Scientist: The target is a phage repressor protein from Methylobacteriaceae.

Target sequence: MAQSNLGPTELGRRIGVTKQDISRWAKGERKLPPAAAADLAPHLNTTAAALLLLPEEPAVARTVPVVSWVSAGRLRASHPVFESDILRYIDVTDLPAGDWLALEVDGDSMDRIAPPGSTIVLNRRESDLVDGRYYVFGNEQGEATFKRYRSNPDRLQPFSTNPDHETHYLQGEMMTVGRVRRVITNI

Starting binder: HMSELEKLRERLEQYEAAIRLLRVLIQAARDAGDEDSPSKITAFKDKLSSPKATAWNIRDEIAALEAQ

The two are predicted to dock like this:
């Protein structure tokens, strides 16, 4: 009732813009004008300055350590990566600040996005699970796996041309190592 | 010009403001309860993931400088 007034249609009506304009601004497809920020801020319980200060990230090449799957299964966000864990380094462009790690894919359970021999790059600082996104998980035995997360119910889904791979339903025993943001495939 | 610590705190506030905005948009989508609300909520949560990670890194940088 009262909260339905804050949908894109009602917000657009209140400030004299279309719901499409609001949608494009919220999605980042168009830069938020200062006048619109001033008009939106009271309805969103924030300030125009906060709305205008949306962060920008410069393009940055980062040196990323490549580790084994055994090492990855035992690494948490707070654990250091020791020299003995590192197989080699790669340079990856356009990474925001984060805690970046790379792994070489050796199976086919994710071959629709990362064929065997691909390198996946993950951010250990991204541990929130979002439906349909890709993560590396670790278990109590230090085993790591790369899967697509799905919700309702929480499960780790293969993304493969091979139908024999099975979905793993989460029971709280897996820890998120990080979110996969890049796949590098040499052909 | 600003000190390194002051610059980090200002950047952190920018990310925290963006996070607050995205949380308001998620709540608005929940309250609206439209047919497309679940997909909107997923998209906004997806947009949250990177700024939350960056804010975490900035807080660590601030803590490291304050420990010097």
């Amino acid at each position: 009732m009262a909260q339905s007034n804050l949908g894109p249609t009602e917000l657009g009506r209140r400030i004299g813009v279309t719901k499409q304009d609001i949608s494009r601004w919220a999605k980042g497809e168009r830069k938020l004008p200062p006048a619109a920020a001033a008009d939106l801020a009271p309805h969103l319980n924030t300030t125009a300055a906060a709305l205008l200060l949306l962060p920008e990230e410069p393009a940055v090449a980062r040196t990323v350590p490549v580790v084994s799957w055994v090492s990855a299964g035992r690494l948490r966000a707070s654990h250091p990566v020791f020299e003995s864990d590192i197989l080699r380094y790669i340079d990856v462009t356009d990474l925001p600040a984060g805690d970046w790690l790379a792994l070489e894919v050796d199976g086919d359970s994710m071959d629709r996005i990362a064929p065997p021999g691909s390198t996946i790059v993950l951010n250990r600082r991204e541990s929130d699970l979002v439906d349909g996104r890709y993560y590396v998980f670790g278990n109590e035995q230090g085993e790591a796996t790369f899967k697509r997360y799905r919700s309702n119910p929480d499960r780790l889904q293969p993304f493969s041309t091979n139908p024999d791979h099975e979905t793993h339903y989460l029971q709280g025993e897996m820890m998120t190592v990080g979110r996969v943001r890049r796949v590098i495939t040499n052909i | 010009h600003m000190s390194e610590l002051e610059k980090l705190r200002e950047r952190l506030e920018q990310y925290e403001a963006a996070i607050r905005l995205l949380r308001v948009l998620i709540q608005a989508a929940r309250d609206a309860g439209d047919e497309d609300s679940p997909s909107k909520i997923t998209a906004f949560k997806d947009k949250l993931s990177s700024p939350k990670a960056t804010a975490w890194n900035i807080r660590d940088e601030i803590a490291a400088l304050e420990a010097q």

Every structure and binding outcome here is a prediction, with nothing measured.

The first round swaps Lys47Glu/Asn57Asp into the binder. What happens?

Colleague: Lys47 has no regular partner, while Asn57 rests against target Ala97 and Gly98 and hydrogen-bonds to the Gly98 backbone and Arg125. The pair scores below the starting design, which remains the parent. The variant cannot be placed reliably on the target, and neither swap can be singled out.

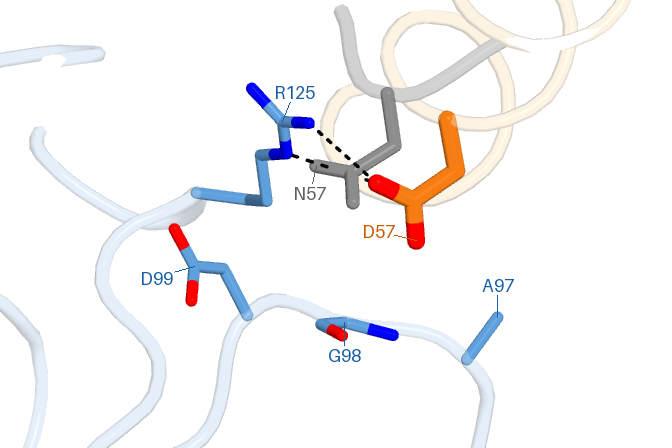
Binder Asn57Asp, with the old side chain gray, the new one orange, and target Ala97, Gly98, Asp99 and Arg125 blue. In every panel, a dashed line is a polar contact in that particular model; some don't hold up in repeat predictions, and the text doesn't count them.

Scientist: What about Lys47Glu/Ser49Arg?

Colleague: Lys47 is unengaged, and Ser49 hydrogen-bonds to target Glu126. Predicted binding is far weaker, with no trustworthy pose. Arginine may be too bulky and positive near target Arg133 and Arg179, though Lys47Glu could also contribute.

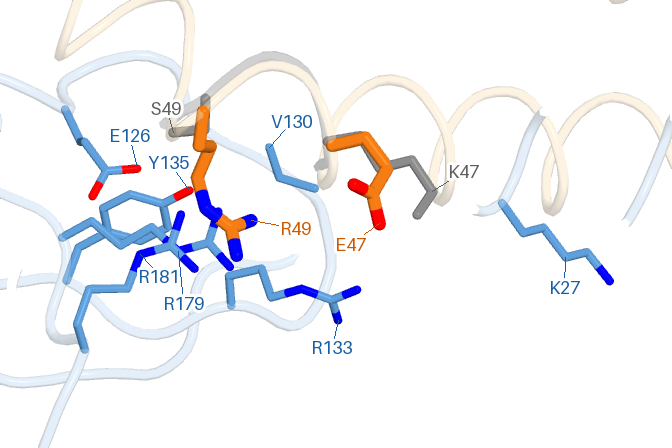
Binder Lys47Glu/Ser49Arg overlaid on the parent's pose, near target Lys27, Glu126, Arg133 and Arg179.

Scientist: How does Ala43Glu/Thr54Leu fare?

Colleague: Ala43 makes no lasting contact, and Thr54 only grazes target Glu57, Pro96 and Ala97. This is a better predicted binder and becomes the parent. Leu54 settles against target Glu57 and Ala97, while Glu43 stays free. Binder Asn57 gains packing against target Arg125 but loses its hydrogen bond to Gly98. Leucine's longer reach plausibly helps, although it is not tried alone.

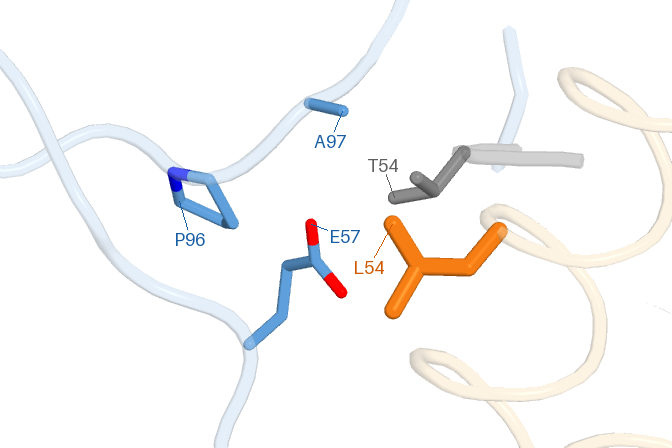
Binder Thr54Leu beside target Glu57, Pro96 and Ala97.

Scientist: And Glu61Lys on that parent?

Colleague: Glu61, on the binder's second helix, has no consistent contact with the target. The swap is predicted to be very harmful and is dropped. No dependable pose emerges, and the contacts do not explain why.

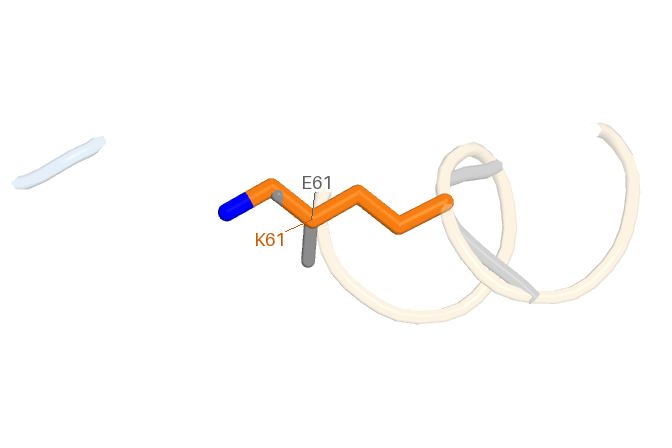
Binder Glu61Lys overlaid on the parent's pose, with no target residue close enough to draw.

Scientist: What does Val24Glu do?

Colleague: Val24, on the first helix, sits against target Pro8. The variant is predicted to bind more weakly. The binder shifts, Glu24 finds no stable partner, and binder Arg20 loses its hydrogen bond to the backbone of target Leu44. A charged group probably suits the nonpolar proline ring poorly, and valine stays.

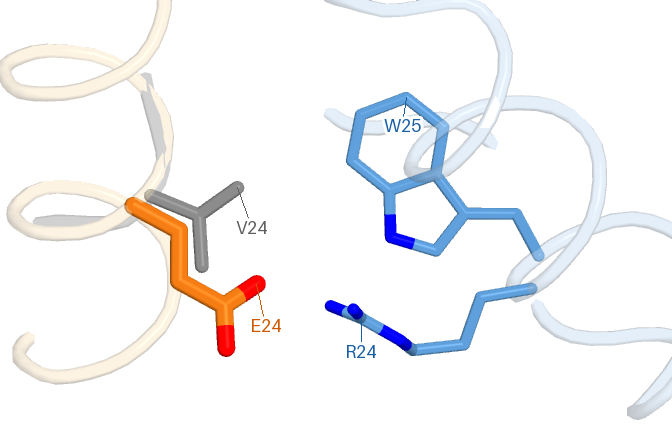
Binder Val24Glu near target Arg24 and Trp25, with the old binder overlaid on the new pose.

Scientist: How about Pro51Arg/Asn57Asp?

Colleague: Pro51 has no settled contact. Asn57 lies against target Gly98 and Arg125, hydrogen-bonding to the latter. The pair scores above the parent and is carried forward. In a shifted pose, Asp57 forms a salt bridge with target Arg125, and Arg51 skims the target loop from Leu54 to Glu57. Binder Lys45 now meets target Val130, while binder Arg11 loses its salt bridge to target Glu57. The new charge pair may help, but Asn57Asp also appears in the poorer variant of round one, so its company seems to matter.

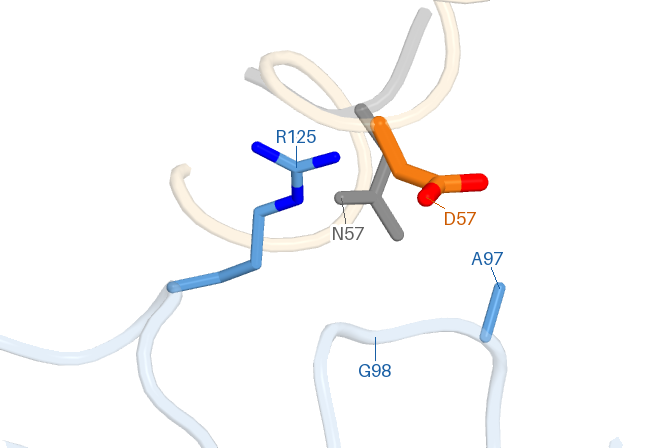
Binder Asn57Asp beside target Ala97, Gly98 and Arg125.

Scientist: What comes of Leu21Phe/Asp60Glu?

Colleague: Leu21 lightly brushes target Leu44 and Leu54, and Asp60 makes a salt bridge with target Arg125. Predicted binding is about unchanged, so the parent stands. Phe21 nestles against target Ala26, Leu44 and Leu51, whereas Glu60 hardly reaches the arginine. Added hydrophobic packing may offset the lost bridge.

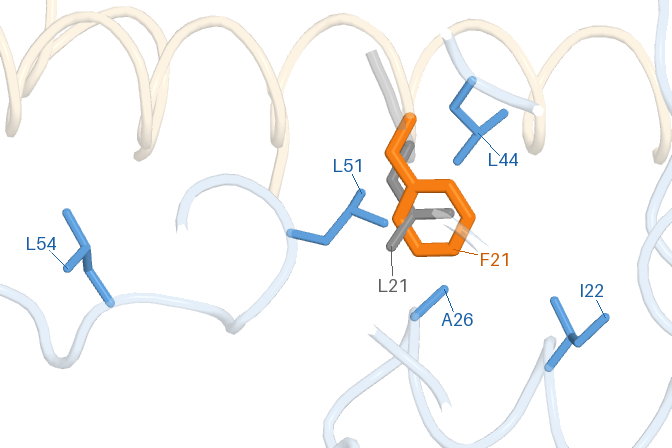
Binder Leu21Phe among target Ile22, Ala26, Leu44, Leu51 and Leu54.

Scientist: And Ala17Met/Ala53Gln?

Colleague: Ala17 fits against target Thr46, and Ala53 against target Arg125. The result is a far poorer predicted binder, whose placement is uncertain. Both swaps put long side chains where a methyl group already meets the target, so crowding at either site is plausible.

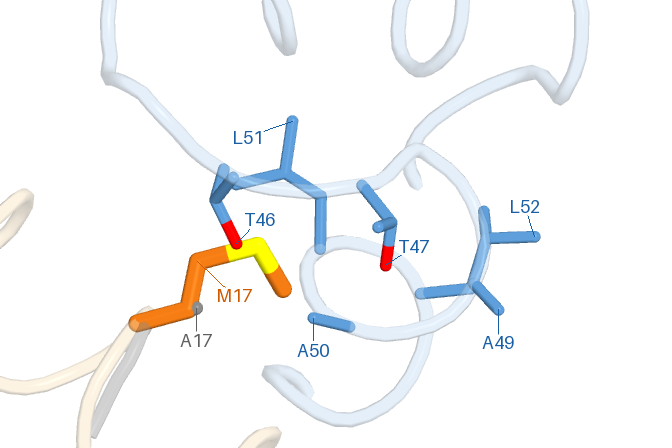
Binder Ala17Met overlaid on the parent's pose, near target Thr46, Ala50 and Leu51.

Scientist: What about Ala53Arg alone?

Colleague: It replaces that same alanine lying against target Arg125. The variant scores far below the parent and has no reliable pose. Here position 53 is isolated, and the likely trouble is bulk, perhaps compounded by repulsion between two arginines.

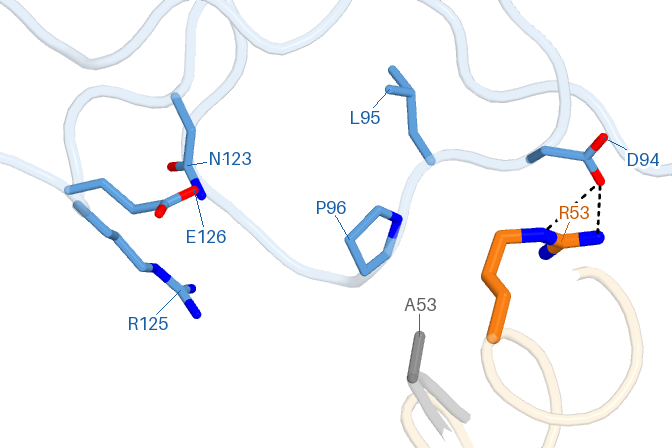
Binder Ala53Arg near target Pro96, Asn123, Arg125 and Glu126.

Scientist: How does Gln14Leu compare?

Colleague: Gln14, on the first helix, leans on target Leu53. The swap is predicted to be harmless but no real gain, and is not kept. Leu14 contacts target Ala50, Leu53, Leu54 and Pro55, and binder Asp46 gains packing against target Arg133. The nonpolar patch seems to accept leucine, though the contacts leave the lack of benefit unexplained.

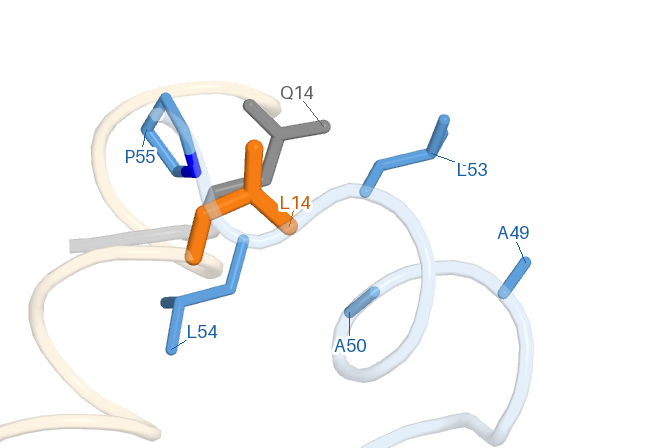
Binder Gln14Leu beside target Ala50, Leu53, Leu54 and Pro55.

Scientist: What happens with Asp57Leu?

Colleague: Binder Asp57 holds a salt bridge to target Arg125. With leucine, predicted binding is much weaker. Leu57 lies against target Ala97, Gly98 and Arg125 but cannot pair with the arginine's charge. This suggests that the polar interaction is worth more here than nonpolar contact.

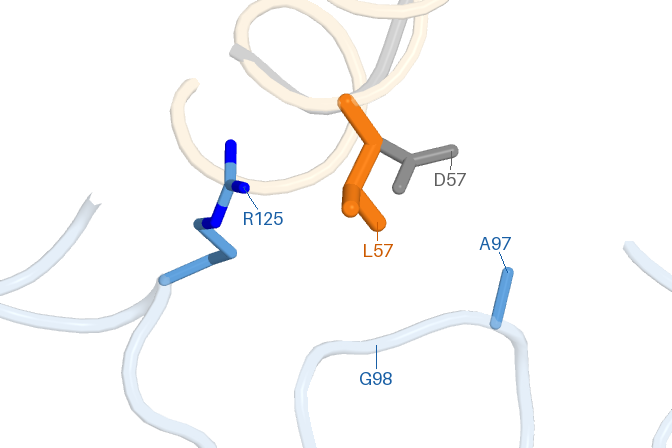
Binder Asp57Leu with target Ala97, Gly98 and Arg125.

Scientist: And Ser50His/Asp57Tyr?

Colleague: Ser50 makes glancing contact with target Glu57, Glu126 and Arg181, and Asp57 has its bridge to target Arg125. The pair scores below the parent. His50 makes a backbone hydrogen bond with target Glu126, Tyr57 rests on target Ala97 and Gly98, and binder Glu13 reaches target Ala50. These gains probably fail to repay the lost salt bridge, which would agree with Asp57Leu.

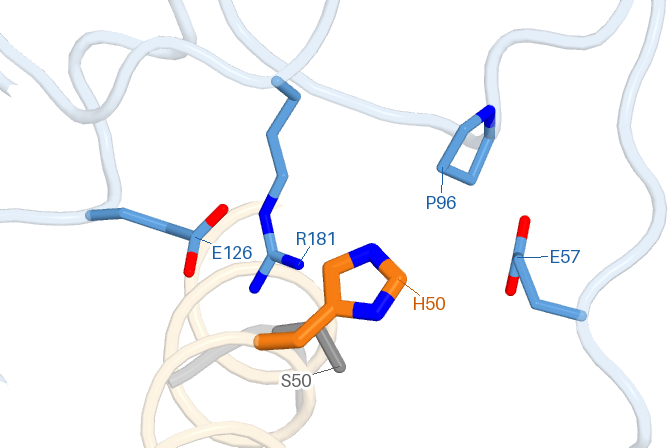
Binder Ser50His near target Glu57, Pro96, Glu126 and Arg181.

Scientist: What does Glu61Lys do on the current parent?

Colleague: Glu61 still lacks a regular target partner. This time the variant is predicted to bind more tightly, and it becomes the parent. Lys61 has no partner either, but the first helix gains contacts: binder Ala17 with target Leu51, binder Ala18 with target Trp25, and binder Arg20 with target Leu44. The effect appears indirect. The parent in round four, where this swap scores far lower, lacks Pro51Arg/Asn57Asp. Lysine might suit having Asp57 one helical turn away, but that is conjecture.

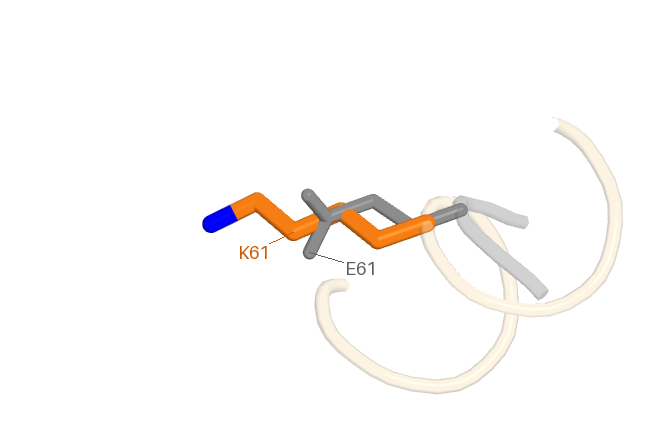
Binder Glu61Lys, with no target residue near enough to be shown.

Scientist: How about Glu43Lys/Trp56Glu?

Colleague: Glu43 just grazes target Ser23 and Lys27, while Trp56 lies against target Arg125. Together the swaps are predicted to be very harmful. Lys43 has no stable contact, and Glu56 scarcely meets the arginine. Binder Ala17 loses target Leu51, and binder Ala18 and Leu21 lose target Trp25, although binder Leu25 and Phe44 pick up target Ala26 and Lys27, respectively. A broad aromatic ring may serve better here than another acid, but lysine near target Lys27 could also cost something.

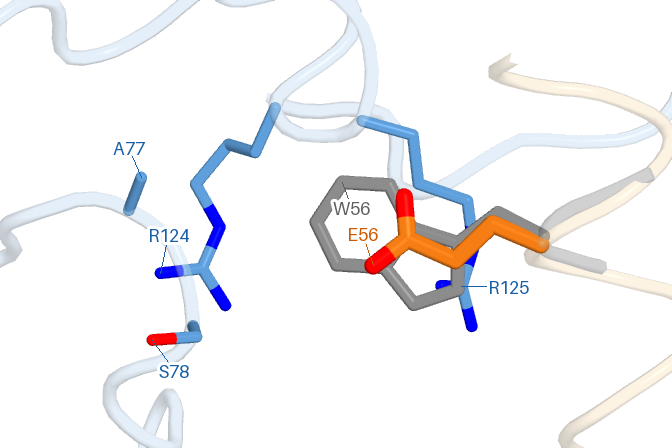
Binder Trp56Glu near target Ala77, Ser78, Arg124 and Arg125.

Scientist: What follows from Arg11Ile/Leu21Lys?

Colleague: Arg11 brushes target Glu56, and Leu21 is tucked against target Trp25 and Leu44. This is a much poorer predicted binder. The pose moves, and neither new residue holds a contact. Binder Ala17 parts from target Leu51, and binder Ala18 and Leu22 from target Trp25. A charge in this hydrophobic patch is the likelier cause, though the swaps are not separated.

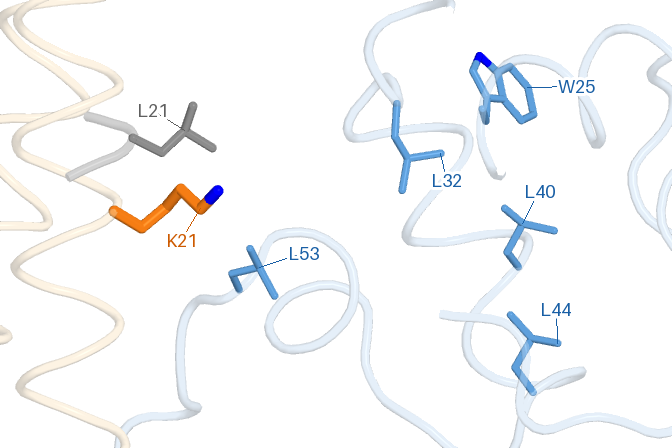
Binder Leu21Lys near target Trp25, Leu32, Leu40, Leu44 and Leu53.

Scientist: And Phe44Val/Lys52Leu?

Colleague: Phe44 rests on target Ala26, and Lys52 forms a salt bridge with target Asp128. The variant scores far below the parent. Val44 contacts target Ala26 and Lys27, but Leu52 only skims the aspartate. Binder Leu25 and Ala53 gain target Ala26 and Glu126, respectively, while binder Ala17 loses target Leu51 and binder Ala18 and Leu21 lose target Trp25. Both the missing bridge and the smaller side chain at 44 may unsettle the fit.

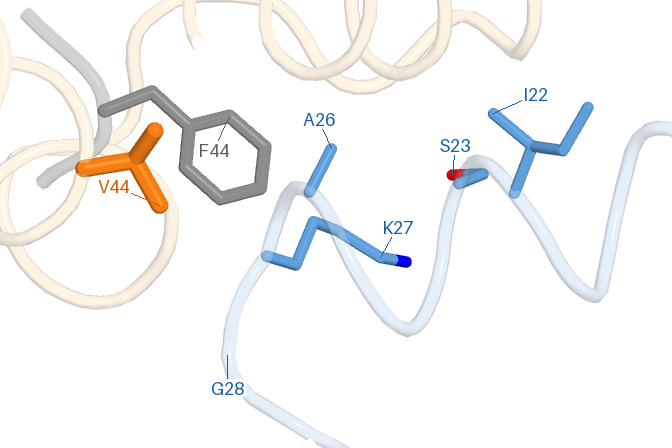
Binder Phe44Val beside target Ile22, Ser23, Ala26 and Lys27.

Scientist: Which design is best overall?

Colleague: The parent from round thirteen, carrying Ala43Glu/Pro51Arg/Thr54Leu/Asn57Asp/Glu61Lys. It scores far above the start, and its interface is predicted with confidence.

Final binder: HMSELEKLRERLEQYEAAIRLLRVLIQAARDAGDEDSPSKITEFKDKLSSRKALAWDIRDKIAALEAQ

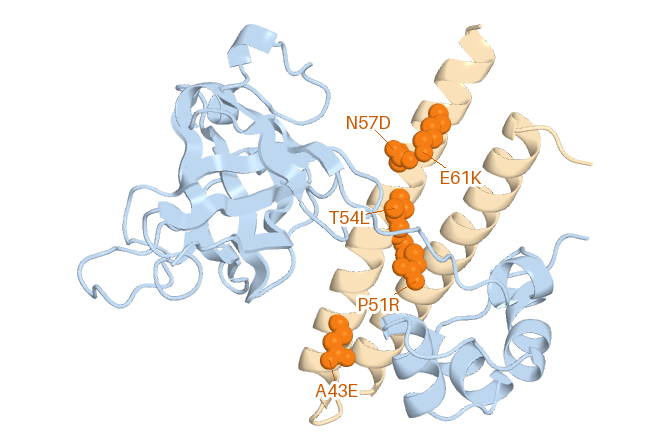
The whole final complex, with the target pale blue, the binder pale orange, and side chains that differ from the start as orange spheres.

Scientist: So what does this target want from a binder?

Colleague: On the first helix, the predictions favor a nonpolar face. Binder Ala17, Ala18, Leu21, Leu22 and Leu25 cover the patch around target Trp25, Leu44 and Leu51, and binder Val24 meets target Pro8 and Leu11.

On the second helix, they favor surrounding target Arg125 with a small Ala53, an aromatic Trp56, and acidic Asp57 and Asp60. Nearby, binder Asp46 pairs with target Arg133 and Arg179, binder Ser49 with target Glu126, and binder Lys52 with target Asp128. Binder Phe44 and Leu54 add hydrophobic contact with target Ala26 and Ala97, respectively.

The predictions argue against charge at binder positions 21 and 24, long side chains at 53, arginine at 49, hydrophobic replacements for Asp57, and giving up Lys52 or Trp56, though several of these lessons rest on paired swaps. Extra contact alone does not ensure stronger predicted binding, and a swap outside the interface, such as Glu61Lys, needs judging afresh on each parent.